Student: The target is the 30S ribosomal protein S5 alanine N-acetyltransferase from Maricaulis, or possibly one domain of it: MNPFDPLPEKPVLTDGAITLRPATMTDMWPVHGWRNGPHVRRNMYTDHPIEPWEHQTWYRIALGDPEREIRIIQCDGRDIGVVILSGIDPRQRSASWAFYIGEADLTGRGVGSAVERLVIDHAFTTLGLETLRCEVLEFNAPVLGLHRKFGFEETDRIENRVRRDGRPVAAICLELQRDRWAGDARQQATG

The starting design is an 87-residue minibinder: MSDDDDEEIVLVKNNDDFDVSREFEIDVDEDFELEITAEGDKVRETKSASSDDSDEANEAADEAFRLALKLLKKHGRATIKKRRLKR

This is the structural model for those sequences.
């Protein structure tokens, strides 16, 4: 059996008020709406508004990708955003991830920390990965700070990754190793 | 492919994600052929469809999407071209 063959219904992940449930086709349009929010869009590599047809094609393909996992972030039962793990590779035991919160007024309320804990534990425990990666535009200080709080370390910098307001912007590449999480990073992040 | 009914989807790798730059609809009332390409790679799928068999059309599209995704990951770009076929 391919380790990426779908299992009977993936489990819901929970940390206090925050839940990560598997996404389905019924989540297509809420995800589109969140992705097109100005506060989300400006922090993504593609800043232009995503057309409905573009998103529909992307979502259908992405949801069917065995190397991708899309989960809906819920806060007290309310759908508020999305987590995506991509490039899940069982031989390399690695993946990349990103998330966004669709409601701007929910940032800074501990939601990001709960999401980060759930994703890291899921990646290293449930999925059995050794390495988790992310890429963040250099000006996104809150997300960079959050990743660093949880032990992610900068491994590379991609100059001129995108342009914003006519200026080139770099992307910061970060990694978290399972051994670092098991060692000291987990305790520091929760303190 | 310049004439009638040629439609394409282009996937371009964007880190561990991808961008979509074109679209076509799967028309279950017609037979169609999906040709998936990336830099010299070519795969051909042919699908017959009738008004009563949307599952076959959708399954062919999902298979083409899966192959296109594989080629996208390998080559950074993939194209799915749709051609209508007559029976």
């Amino acid at each position: 059996m391919n380790p990426f063959d779908p299992l009977p219904e993936k489990p819901v992940l929970t940390d206090g008020a925050i839940t990560l449930r598997p996404a389905t086709m019924t989540d297509m349009w809420p995800v589109h709406g969140w992705r097109n929010g100005p506060h989300v869009r400006r922090n993504m590599y593609t800043d232009h508004p995503i057309e409905p047809w573009e998103h529909q094609t992307w979502y259908r393909i992405a949801l069917g990708d065995p190397e991708r996992e899309i989960r809906i972030i819920q806060c007290d039962g309310r759908d508020i955003g999305v987590v995506i793990l991509s490039g899940i590779d069982p031989r390399q035991r690695s993946a990349s991830w990103a998330f966004y919160i669709g409601e701007a007024d929910l940032t800074g309320r501990g939601v990001g920390s709960a999401v980060e804990r759930l994703v890291i534990d899921h990646a290293f425990t449930t999925l059995g990965l050794e390495t988790l990666r992310c890429e963040v535009l250099e000006f996104n200080a809150p997300v960079l700070g959050l990743h660093r709080k949880f032990g992610f370390e900068e491994t590379d910098r991609i100059e001129n990754r995108v342009r914003r307001d006519g200026r080139p912007v770099a992307a910061i590449c970060l990694e978290l190793q399972r051994d670092r999480w098991a060692g000291d990073a987990r305790q520091q992040a929760t303190g | 492919m310049s004439d009638d009914d040629d439609e394409e989807i282009v996937l371009v790798k964007n880190n561990d994600d991808f961008d979509v730059s074109r679209e076509f609809e799967i028309d279950v009332d017609e037979d169609f052929e999906l040709e998936i390409t990336a830099e010299g790679d070519k795969v051909r799928e042919t699908k017959s469809a009738s008004s009563d068999d949307s599952d076959e059309a959708n399954e062919a599209a999902d298979e083409a999407f899966r192959l296109a995704l594989k080629l996208l990951k390998k080559h950074g770009r993939a194209t799915i071209k749709k051609r209508r076929l007559k029976r």

How does it sit on the target?

Tutor: Both the structures and the binding changes we discuss come from computation, with nothing measured in a lab. The binder lays two strands and a helix against a target helix. On the first strand, I9 rests on target T57 and L11 on target I61. On the second, D17, F18 and V20 gather around target W58, and E23 in the following loop meets target W53.

Along the binder's helix, N58, D62 and F65 contact target R60, while L69 and K73 reach target D65. Binder N14, N15 and D16 add hydrogen bonds to target R161, E135 and S96, respectively. This design is our baseline until a better predicted binder takes its place.

Student: What does the replacement F18L do?

Tutor: It makes a much poorer predicted binder. In the baseline, F18 nestles against target W58, I61 and A62. With leucine, the model cannot place the binder reliably. Leucine is still hydrophobic, but it lacks the broad, flat ring that probably suits this patch.

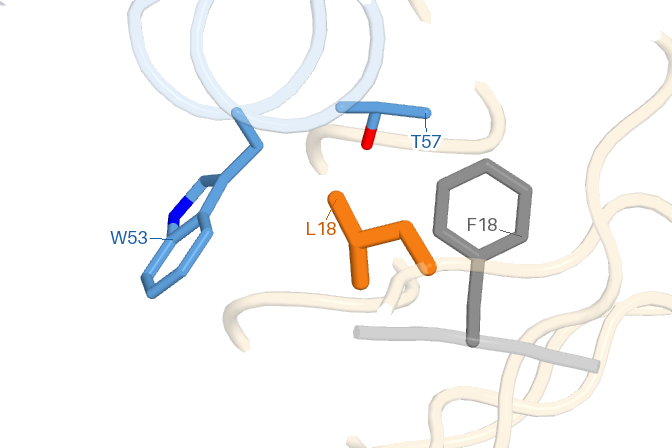
F18L near target W53 and T57, with the old binder overlaid on the new pose, the old side chain gray, the new one orange and target residues blue. Each close-up shows one of several predicted models, with close polar atoms joined by dashes; only those that persist from model to model count as bonds in the text.

Student: What about its neighbor, with D17W?

Tutor: Predicted affinity is far lower. D17 lies against target W58, hydrogen bonds to it and forms a salt bridge with target R68. Tryptophan removes the charge and adds considerable bulk. Either could matter, and the resulting pose is too uncertain to separate them.

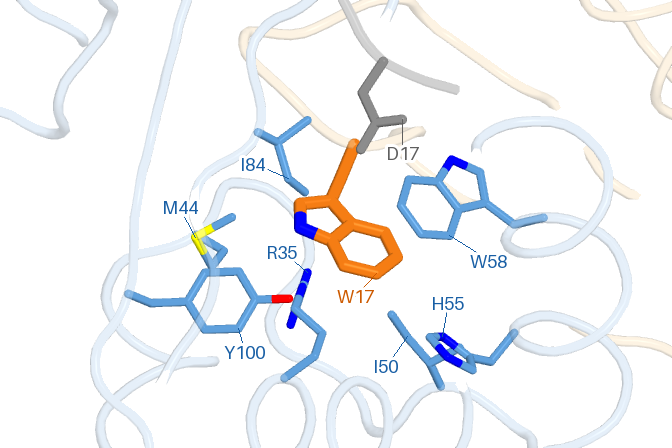
D17W among target residues including M44, H55, W58 and Y100.

Student: How does F65M fare on the binder's helix?

Tutor: It is expected to hurt. The ring of F65 covers target R60 and I61, whereas the methionine design has no dependable placement. A rigid aromatic face may fit those side chains better than a slender, flexible chain does.

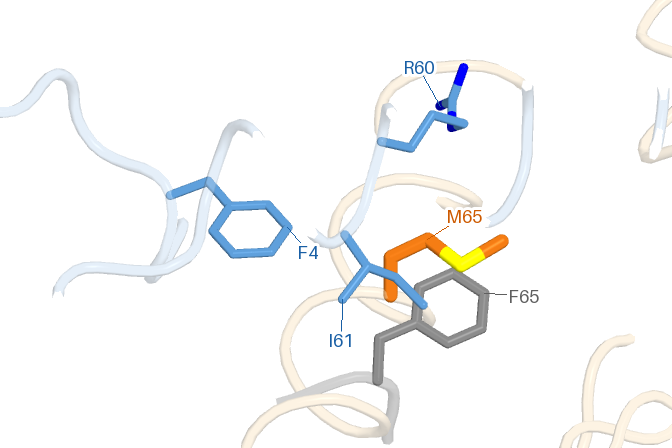
F65M with target F4, R60 and I61.

Student: And V20F, on the second strand?

Tutor: That design is far less likely to bind, by the model. V20 tucks against target T57 and W58. Phenylalanine may be too large for the space between strand and helix, although there is no trustworthy pose in which to check for a clash.

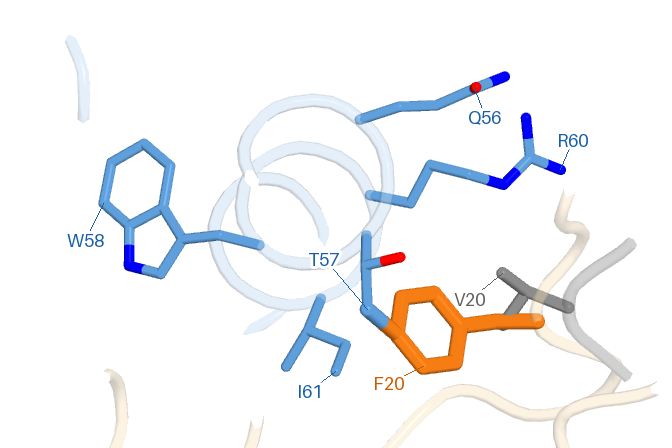
V20F near target T57, W58, R60 and I61, with the old binder overlaid on the new pose.

Student: What happens with F18I?

Tutor: It is predicted to weaken binding greatly. The packing of F18 on target W58, I61 and A62 gives way to an uncertain arrangement. Isoleucine generally suits strands, so this result, alongside leucine's, suggests that hydrophobicity and strand preference are not enough here.

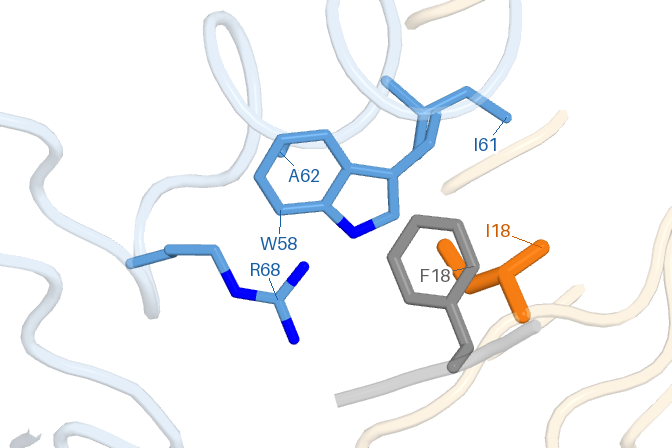
F18I with target W58, I61, A62 and R68.

Student: How about V20Y?

Tutor: This is a far poorer predicted binder. Valine's contacts with target T57 and W58 have no reliable counterpart in the new model. Tyrosine and phenylalanine both fare badly here, which points to their shared bulky ring more than to tyrosine's hydroxyl.

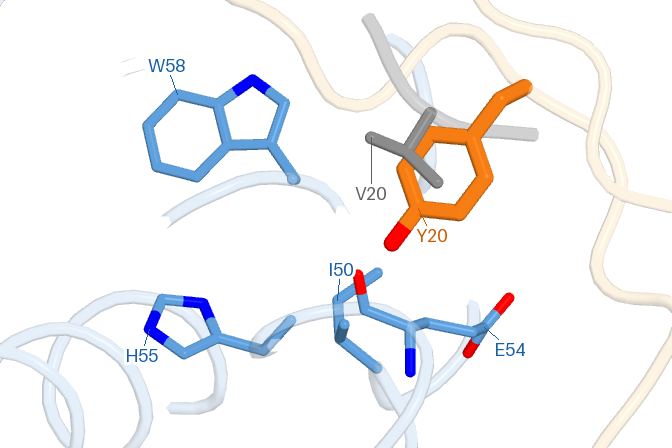
V20Y near target I50, E54, H55 and W58, with the old binder superimposed on the new pose.

Student: What does R22G do, in the loop after that strand?

Tutor: Predicted affinity is much higher, and this design becomes the baseline. R22 only grazes target W53, glycine makes no lasting target contact, and binder F18 loses its contact with target A62. The contacts therefore do not explain the gain. Glycine may let the loop turn more easily, or removing a long, charged side chain may help, but both are conjectures.

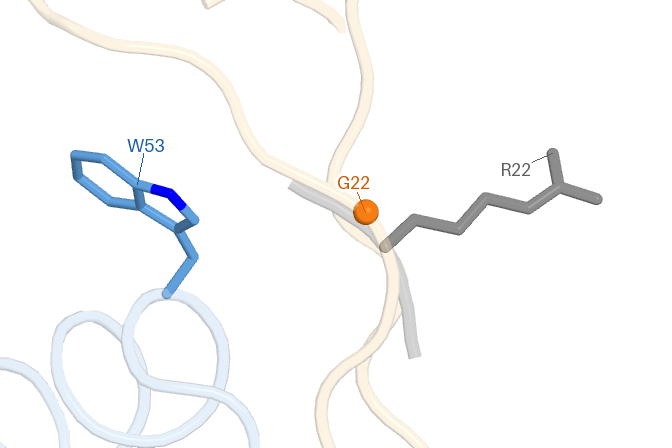
R22G beside target W53.

Student: With R22G carried forward, what does F18S do?

Tutor: It is expected to hurt severely. F18 still sits on target W58 and I61 in this baseline, and with serine the model finds no convincing way to dock the binder. A small polar side chain presumably leaves that hydrophobic surface uncovered.

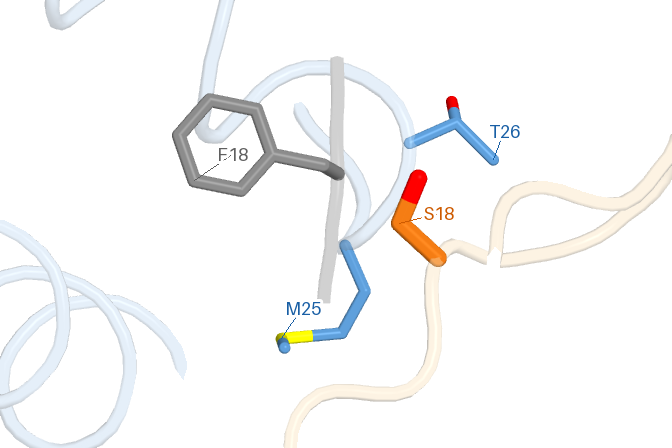
F18S near target M25 and T26, with the old binder overlaid on the new pose.

Student: And D17P?

Tutor: By the model, the design is much less likely to bind. Proline cannot reproduce aspartate's side-chain hydrogen bond to target W58 or its salt bridge with target R68, and the binder's position becomes doubtful. Proline may also distort the strand, but the loss of the carboxylate is what it shares with D17W.

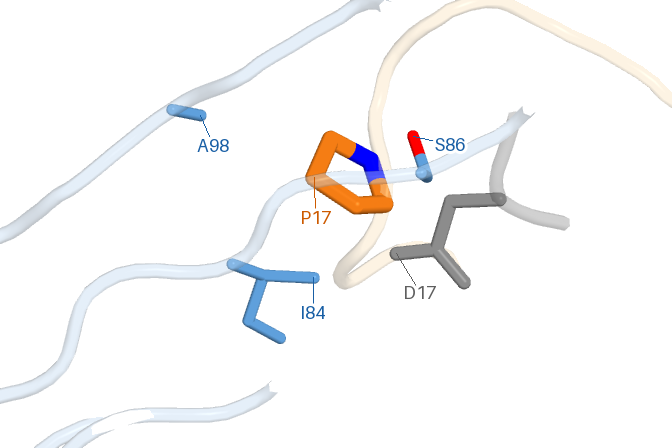
D17P near target I84, S86 and A98, with the old binder superimposed on the new pose.

Student: What comes of D55E, in the binder's helix?

Tutor: Predicted affinity is about the same, so the baseline keeps D55. Neither residue holds a contact with the target. Lengthening a side chain outside the interface while keeping its charge plausibly changes little.

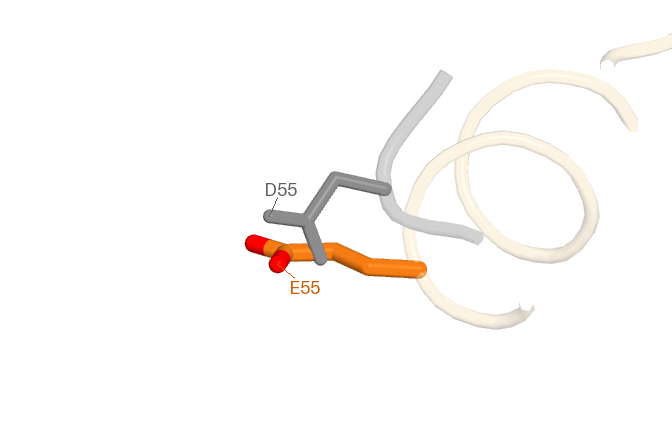
D55E, with no target residue near enough to be drawn.

Student: How does E23L compare?

Tutor: It is neither a better nor a poorer predicted binder, and E23 stays. Glutamate and leucine both lean on target W53. The contact probably relies on the carbon portion of the side chain, which either residue supplies, more than on charge.

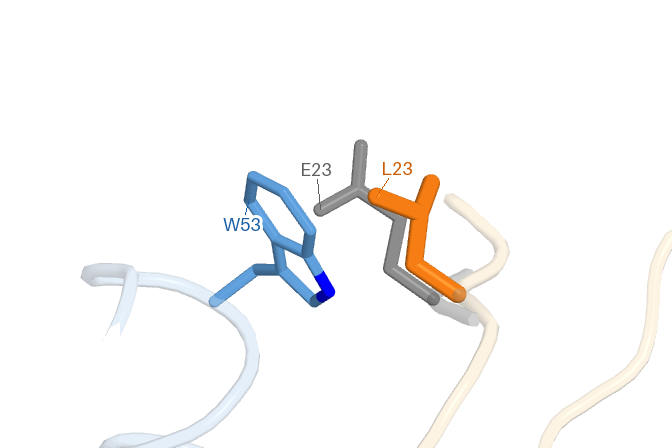
E23L beside target W53.

Student: What about L69R?

Tutor: Binding is predicted to weaken sharply. L69 lies against target I61 and D65. Arginine keeps both contacts and adds a salt bridge to target D65, while binder E23 gains a hydrogen bond to target W53. However, binder K73 loses its own bridge to target D65. Arginine may simply compete for that partner while putting a charge beside hydrophobic target I61. New polar contacts need not add up to a better interface.

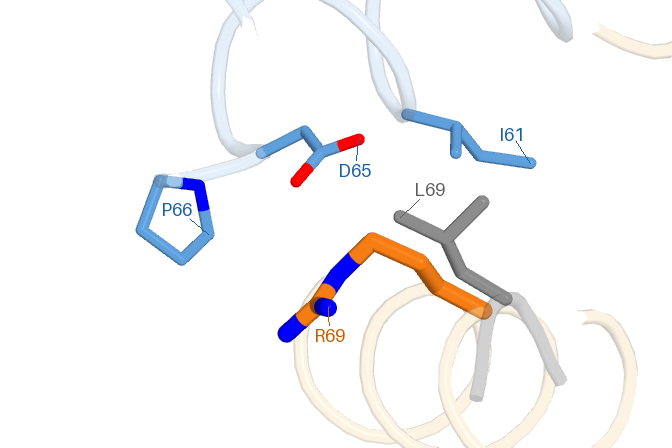
L69R with target I61, D65 and P66.

Student: On the first strand, what does I9Y do?

Tutor: It gives a much poorer predicted binder. I9 rests on target T57, but the tyrosine design settles into no credible pose. A compact, branched side chain may fit against the target helix where a long aromatic one cannot.

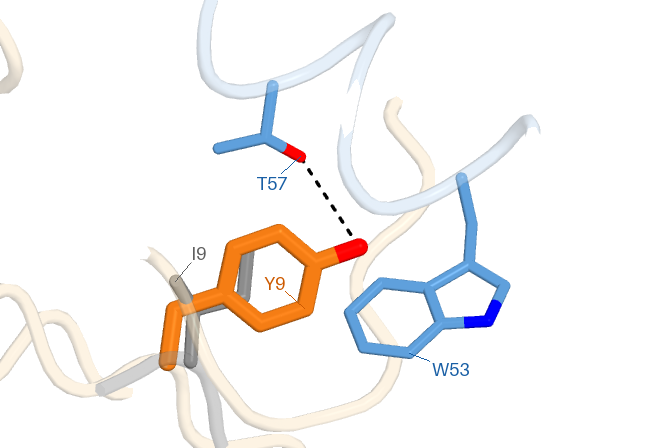
I9Y with target W53 and T57.

Student: And D62N, on the helix?

Tutor: Predicted affinity is far lower. D62 forms a salt bridge with target R60, and asparagine makes only a hydrogen bond to it. Because the two side chains are nearly the same size and shape, the negative charge is probably what matters.

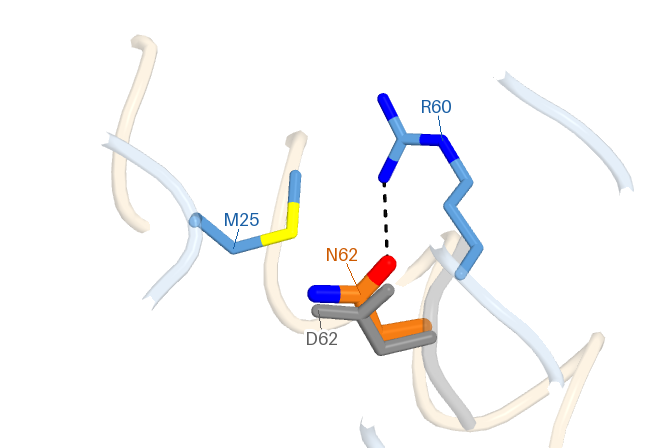
D62N near target M25 and R60, with the old binder overlaid on the new pose.

Student: What happens next door with A61L?

Tutor: It is predicted to strengthen binding, and it joins R22G in the baseline. Alanine and leucine each only brush target R60, so the contacts offer no clear reason. Leucine might improve packing within the binder or support the neighboring residues that face the target.

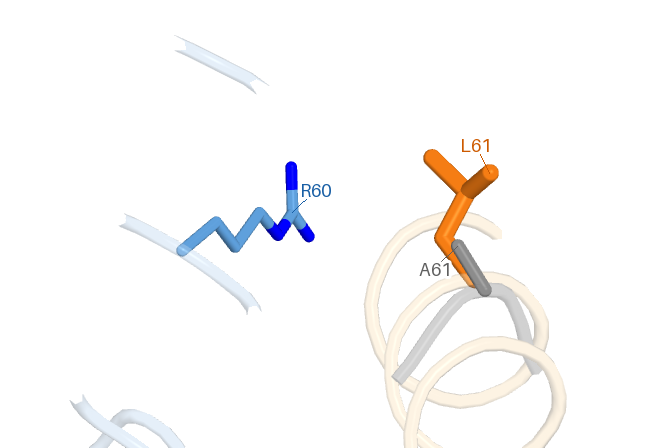
A61L beside target R60.

Student: Against that baseline, how does V20A fare?

Tutor: The design is less likely to bind, by the model. V20 now touches target E54, T57 and W58, whereas alanine meets target W53 in a shifted pose. Hydrogen bonds disappear between binder N14 and target R161, binder N15 and target E135, and the binder's D16 backbone and target R68. Binder I9 picks up target W53, and D16 gains a salt bridge with target R161 but approaches the like charge of target E135. Given the aromatic replacements too, valine seems to be a well-sized spacer that keeps other contacts aligned.

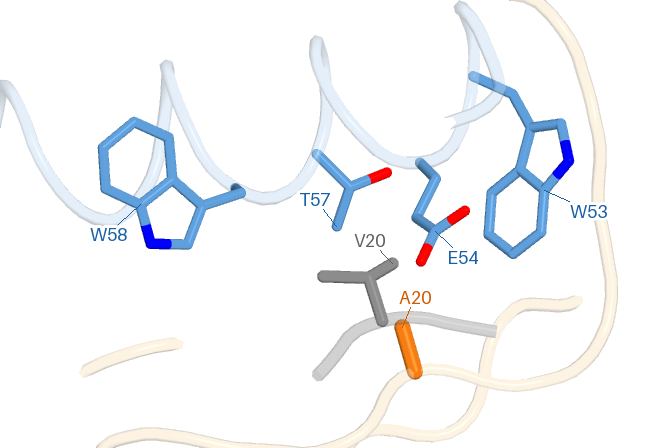
V20A with target W53, E54, T57 and W58.

Student: What does D16N do?

Tutor: It leaves predicted affinity essentially unchanged and is not carried forward. Asparagine keeps the backbone hydrogen bond to target R68 and the hydrogen bond to target S96, and it also packs against that serine. These interactions need no charge, which may explain why the same replacement is tolerated here but costly at binder position 62.

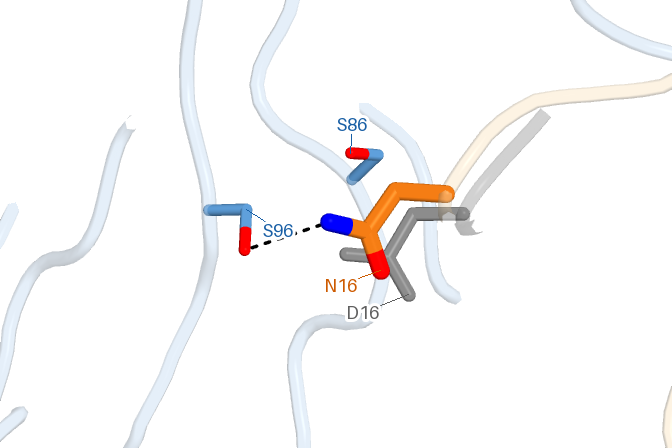
D16N with target S86 and S96.

Student: Which design comes out best overall?

Tutor: R22G+A61L is a far better predicted binder than the start, and its interface is modelled with confidence. Its sequence is: MSDDDDEEIVLVKNNDDFDVSGEFEIDVDEDFELEITAEGDKVRETKSASSDDSDEANEALDEAFRLALKLLKKHGRATIKKRRLKR

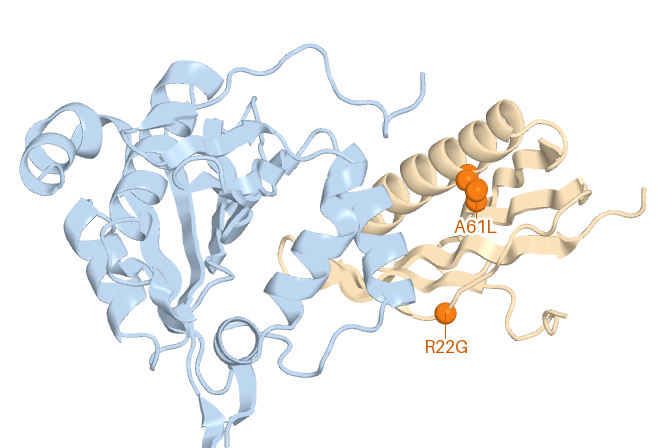
The whole final complex, with the target pale blue, the binder pale orange and the R22G+A61L replacements marked by orange spheres.

Student: So what does this target want from a binder?

Tutor: The predictions favor closely fitted hydrophobic packing on the target helix around T57, W58 and I61. On the binder, that means phenylalanine at 18 and 65, compact branched side chains at I9 and V20, and leucine at 69. Around this patch, they favor aspartate at 17 beside target W58 and a negative charge at 62 facing target R60. Glycine at 22 and leucine at 61 are expected to help, for reasons the contacts leave open.

Binder L11, N14, N15, N58 and K73 also contact the target, but no replacement tests them. Positions 16, 23 and 55 each tolerate the one alternative tried. The predictions argue against removing the rings at 18 or 65, putting aromatics at 9 or 20, shrinking 20 to alanine, giving up the carboxylates at 17 or 62, and placing arginine at 69.